The starting design is a 122-residue nanobody modelled against the S4 domain-containing protein YaaA from an Armatimonadota bacterium.

Target sequence: MTEVPVRTGVITLGQLLKFIGMIPTGGEIKSFLMETSIKVNGEHENRRGRKLSPGDVVEVEGHEAVTLTIADM

Starting nanobody: EVQLVESGGGLVQPGGSLRLSCAASGFSIRGARMAWYRQAPGKGRELVAGISYLGVTNYADSVKGRFTISRDNAKNTLYLQMNSLRPEDTAVYYCAAFVPFLGLNLGEYDYWGQGTLVTVSS

Residues are numbered sequentially along each chain, not by an antibody scheme. All structures and effects on binding described here are computed, and none is a laboratory measurement.

The nanobody gathers Arg33 from CDR1, Tyr53 from CDR2, and Phe98 and Pro100 from CDR3 around Phe19, which lies in a target helix. Binder Ser52 and Leu54 cover the target's neighboring Ile20. In CDR3, Asn105 hydrogen-bonds to target Gln15, and Glu108 forms a salt bridge with target Lys18.

Each mutant is built on and compared with the template, the best design so far. Changes are always in the binder.

## Mutant 1

What does P100W+N105Y do in CDR3?

Result: Predicted affinity falls sharply. Pro100 rests against target Phe19 and Asn105 bonds to target Gln15 in the template, but the mutant cannot be placed reliably. Two large aromatic side chains may be more than this loop can accommodate.

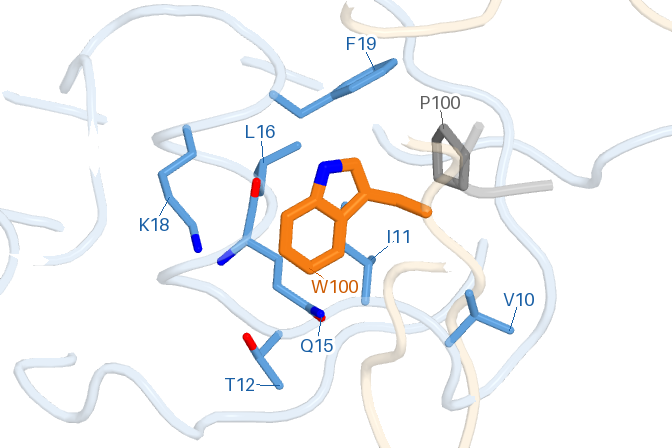
P100W overlaid on the template's pose near target Ile11, Gln15 and Phe19, with the old side chain gray, the new one orange and target residues blue. The close-ups each come from a single predicted structure, whose polar contacts are dashed; only those that persist from model to model count as bonds in the text.

## Mutant 2

How does G31Y+N105S fare?

Result: Predicted affinity rises, and this becomes the template. Gly31 in CDR1 only grazes target Phe19, whereas Tyr31 lies against target Pro5, a good partner for an aromatic ring. Ser105 trades the bond to target Gln15 for one to the target backbone at Val10. Either change could supply the gain.

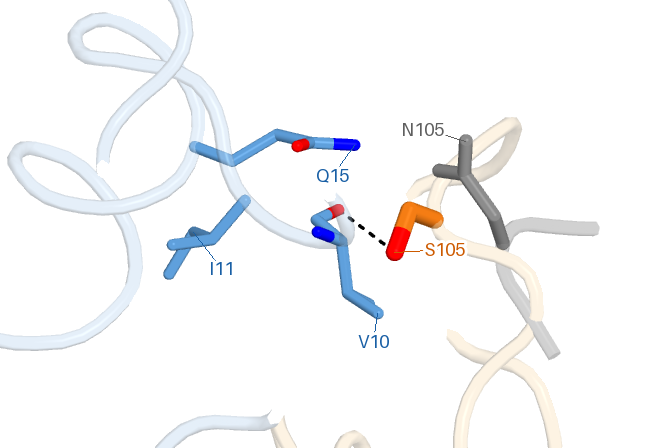
N105S beside target Val10, Ile11 and Gln15.

## Mutant 3

What follows from R33T+Y53W?

Result: Predicted affinity decreases greatly, and no dependable pose emerges. In the template, Arg33 hydrogen-bonds to the target backbone at Lys18 and Pro24, and Tyr53 does so at Glu3. Threonine lacks arginine's reach and tryptophan lacks tyrosine's hydroxyl, so both anchors are probably lost.

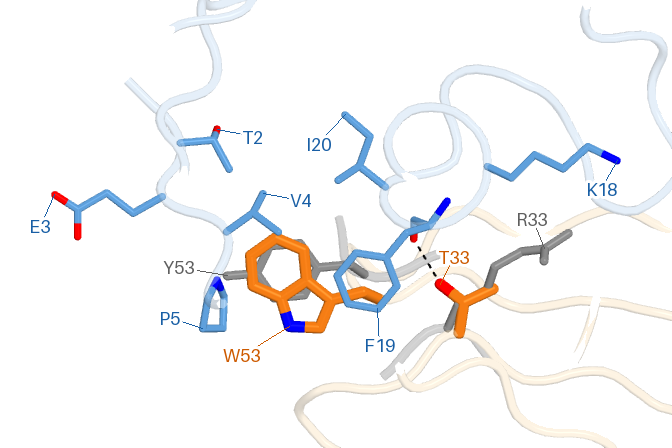
R33T+Y53W near target Glu3, Lys18 and Phe19.

## Mutant 4

What happens in CDR3 with F101A+S105T+E108D?

Result: Predicted affinity increases, and all three changes are carried forward. Phe101 touches target Pro5, Val6 and Ala71, while Ala101 keeps only Pro5 and bonds to it backbone to backbone. A backbone bond to target Arg7 now comes from binder Pro100 instead of position 101.

Thr105 gives up the bond to target Val10 and uses its backbone to bond to target Gln15. Asp108 preserves the salt bridge, and binder Val56 and Phe98 gain contacts with target Gly21 and Gln15, respectively. Removing the ring may let the backbones pair more closely, though no change is tested alone.

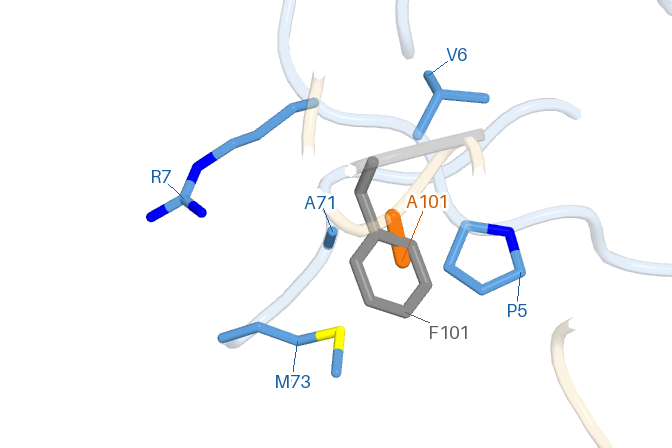
F101A beside target Pro5, Val6, Arg7 and Ala71.

## Mutant 5

How does S52A+L54V+P100N compare?

Result: There is a large fall in predicted affinity, with no trustworthy placement. Alanine cannot make Ser52's hydrogen bond to the backbone of target Ile20, and valine is shorter than Leu54, which reaches target Thr2 and Ile20. Asparagine probably fits poorly where Pro100 meets the target's nonpolar Val6, Ile11 and Phe19.

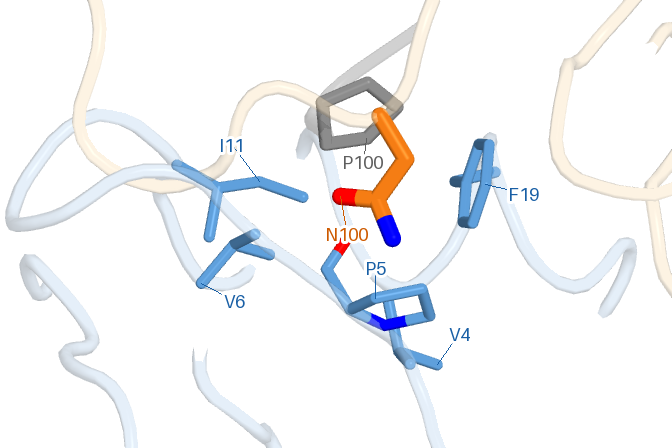
P100N overlaid on the template's pose near target Val6, Ile11 and Phe19.

## Mutant 6

What is the effect of R33Q+Y53F?

Result: Predicted affinity falls. Gln33 still touches target Lys18 and Phe19, and Phe53 still meets target Val4 and Phe19, but both side chains lose their hydrogen bonds to the target backbone. Those bonds seem to outweigh any relief from removing a positive charge near target Lys18.

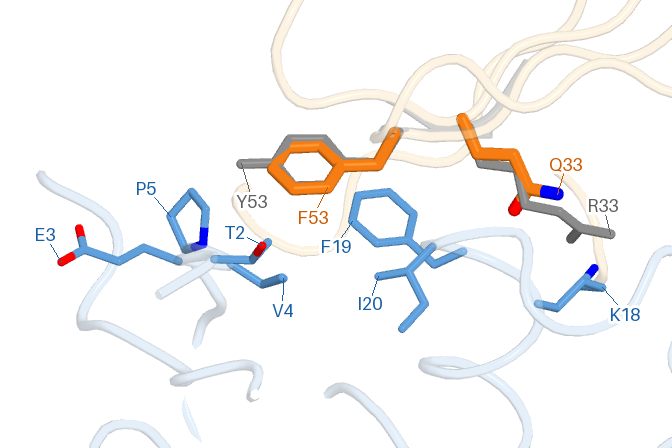
R33Q+Y53F near target Glu3, Val4, Lys18 and Phe19.

## Mutant 7

What does S52D+L54E do in CDR2?

Result: Predicted affinity falls steeply, and the binder's position becomes uncertain. Ser52 and Leu54 both lie against target Ile20 in the template. Burying two carboxylates beside that hydrocarbon side chain would likely strip away their water with little in return.

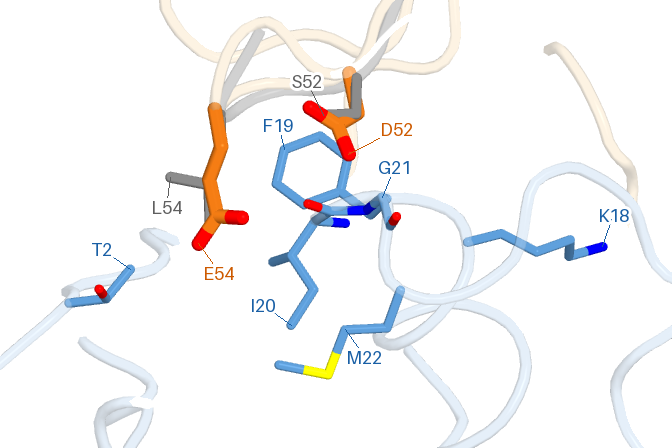
S52D+L54E overlaid on the template's pose near target Thr2 and Ile20.

## Mutant 8

Where does P100I+D108K lead?

Result: Predicted affinity decreases sharply, leaving no reliable complex. Lys108 puts a positive charge where Asp108 pairs with target Lys18, plausibly turning attraction into repulsion. Isoleucine is nonpolar but lacks the proline ring that may hold the loop against target Arg7.

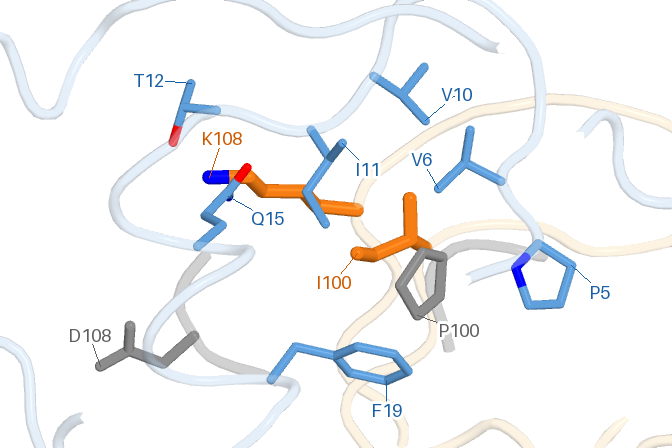
P100I+D108K overlaid on the template's pose, with target Val6, Ile11, Gln15 and Phe19.

## Mutant 9

What comes of A32R+L54F+G103M?

Result: A large decrease in predicted affinity follows, and the pose is unresolved. In the template, Ala32 just brushes target Phe19, Gly103 skims target Arg7 and Val10, and Leu54 sits against target Ile20. All three replacements add bulk, so crowding is a possible cause.

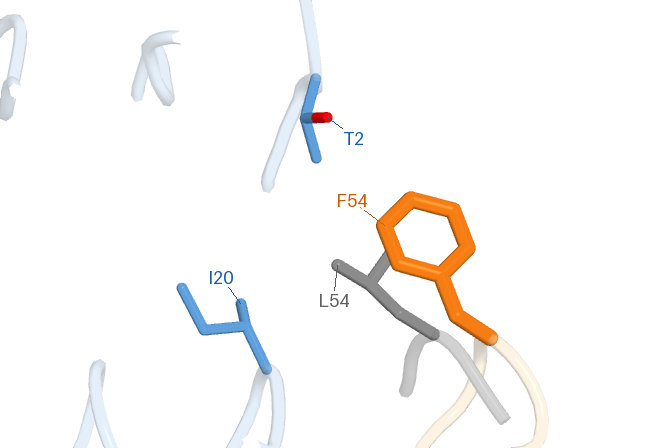
L54F overlaid on the template's pose beside target Thr2 and Ile20.

## Mutant 10

How does the design respond to A32E+R33Y+P100D?

Result: Predicted affinity falls a long way, with no convincing arrangement of the chains. The template's Ala32, Arg33 and Pro100 all border target Phe19. Placing two acids near that ring while removing arginine's bonds to the target backbone is probably costly.

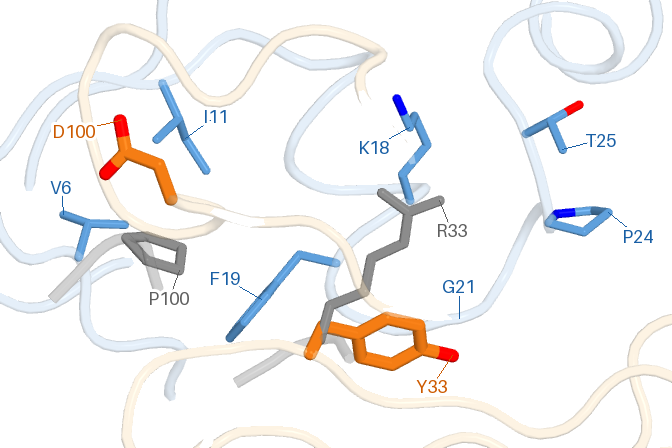
R33Y+P100D near target Ile11, Lys18, Phe19 and Pro24.

## Mutant 11

What does Y53F+G103S bring?

Result: Predicted affinity decreases. Ser103, like glycine, hardly engages the target. Phe53 keeps the ring's contacts and adds target Thr2, but loses the bond to target Glu3. As in mutant 6, the missing hydroxyl is a likely cause, although other contacts also shift.

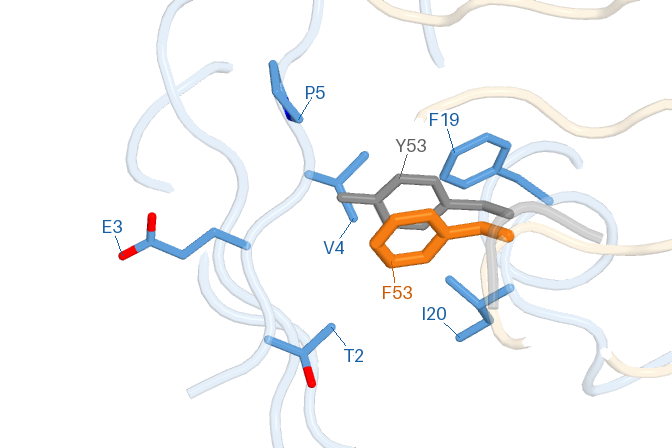
Y53F among target Thr2, Glu3, Val4 and Phe19.

## Mutant 12

How does G103Q+T105S turn out?

Result: Predicted affinity falls greatly. Gln103 gains a hydrogen bond to the backbone of target Val10, and binder Leu106 takes over position 105's bond to target Gln15. Meanwhile, binder Tyr53, Leu54 and Ala101 lose their close fit against target Val4, Thr2 and Pro5, respectively. The new bond may come at the expense of the fit along that strand.

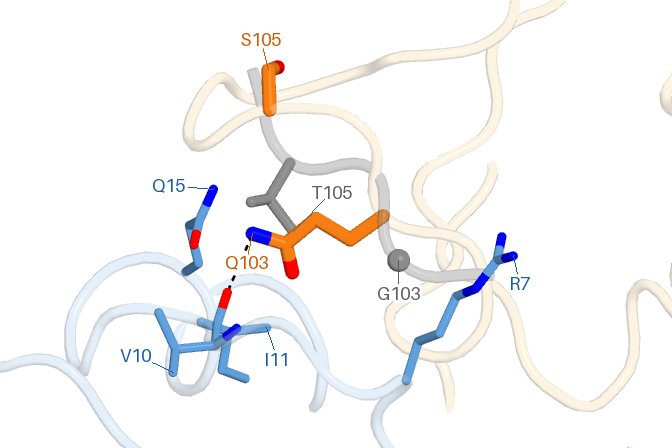
G103Q+T105S near target Arg7, Val10 and Gln15.

## Mutant 13

What happens with R33T+F98V?

Result: Predicted affinity decreases. Thr33 bonds to the target backbone at Phe19 instead of at Lys18 and Pro24. Val98 retains target Phe19 but no longer reaches target Ile11 or Gln15. The shorter side chains appear to cover too little of the surrounding surface.

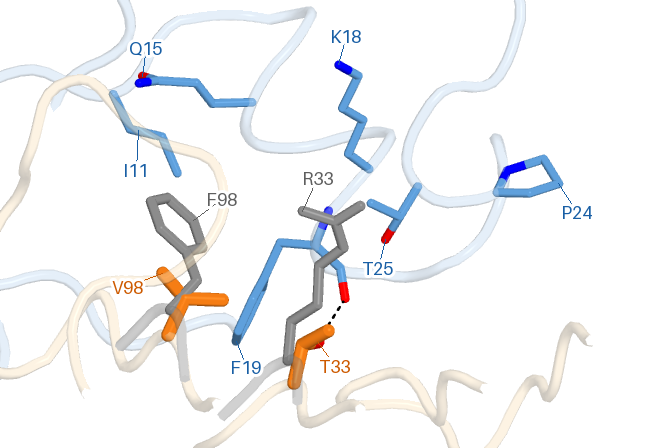
R33T+F98V near target Ile11, Gln15, Phe19 and Pro24.

## Mutant 14

What is the outcome of Y53F+G103D+T105K?

Result: Predicted affinity decreases steeply, and the mutant finds no clear pose. Phe53 again lacks the hydroxyl that bonds to target Glu3. Since mutants 6 and 11 share that change and suffer less, the new CDR3 charges, at positions near target Val10 and Gln15, probably add to the penalty.

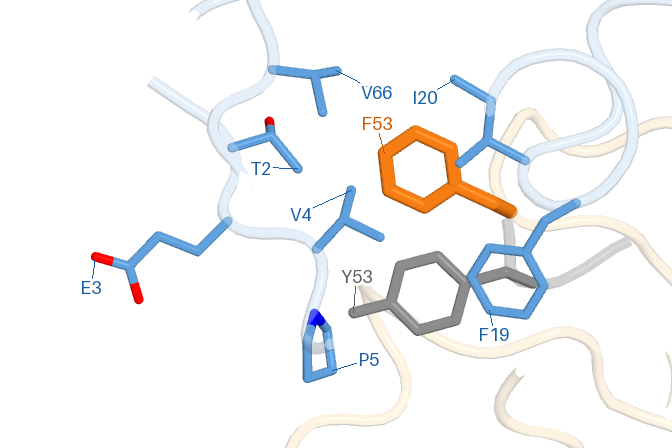
Y53F near target Glu3, Val4, Phe19 and Ile20.

## Mutant 15

How does R33T+L54Y+N58S perform?

Result: The fall in predicted affinity is large. Tyr54 keeps leucine's partners, and Ser58 keeps target Pro24 while joining binder Leu47 and Tyr109 in new contacts with target Thr25. However, Thr33 again swaps arginine's bonds for one to target Phe19, Tyr31 leaves target Pro5, and Tyr53 leaves target Glu3 and Val4. The gains apparently cannot replace these anchors.

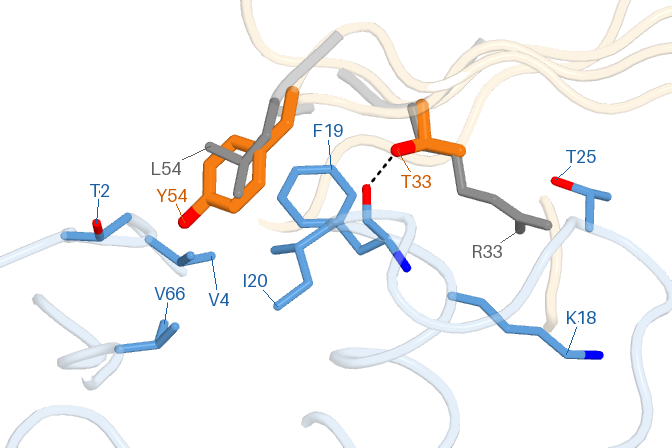
R33T+L54Y near target Thr2, Phe19, Ile20 and Thr25.

## Mutant 16

What does Y53F+L54R+F98Y do?

Result: Predicted affinity falls sharply, without a pose firm enough to interpret. Besides removing Tyr53's hydroxyl, the changes put a charge where Leu54 meets target Ile20 and a hydroxyl where Phe98 meets target Ile11 and Phe19. Both additions may suit these nonpolar surfaces poorly.

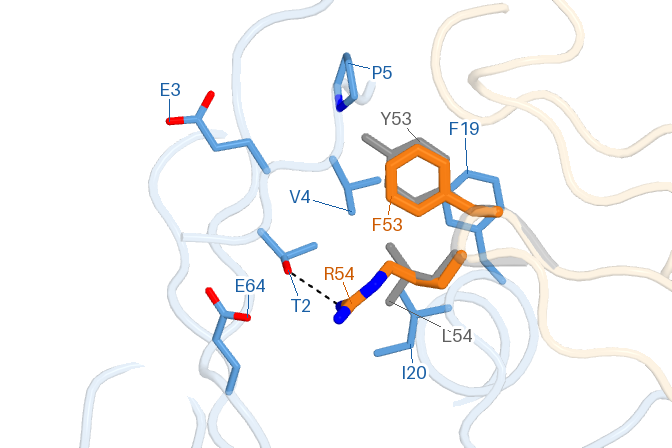
Y53F+L54R overlaid on the template's pose near target Thr2, Glu3, Phe19 and Ile20.

## What the predictions favor

The best design is mutant 4, which carries G31Y+F101A+N105T+E108D relative to the start. Its predicted affinity is far higher than the starting design's, and its interface is modelled with moderate confidence.

Final sequence: EVQLVESGGGLVQPGGSLRLSCAASGFSIRYARMAWYRQAPGKGRELVAGISYLGVTNYADSVKGRFTISRDNAKNTLYLQMNSLRPEDTAVYYCAAFVPALGLTLGDYDYWGQGTLVTVSS

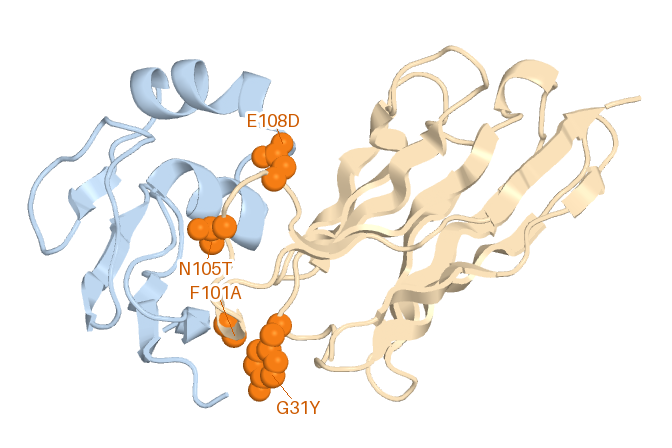
The whole final complex, with the target pale blue, the binder pale orange and side chains that differ from the start as orange spheres.

Because every mutant combines changes, preferences at single positions are inferences. The predictions favor nonpolar cover for target Phe19, Ile20 and Ile11, supplied by binder Leu54, Phe98, Pro100 and the ring of Tyr53. Around this core, they favor side chains that hydrogen-bond to the target backbone: a long arginine at 33, a small serine at 52 and the tyrosine hydroxyl at 53.

At the edges, they favor an aromatic residue at binder position 31 and a small one at 101 beside target Pro5, threonine at 105 near target Gln15, and an acid at 108 facing target Lys18.

They disfavor combinations that bring charge into the nonpolar core, replace binder Arg33, Tyr53 or Pro100, enlarge positions 54 or 103, or reverse the charge at 108. New contacts are not predicted to help when they come with a looser fit along the target strand from Thr2 to Pro5.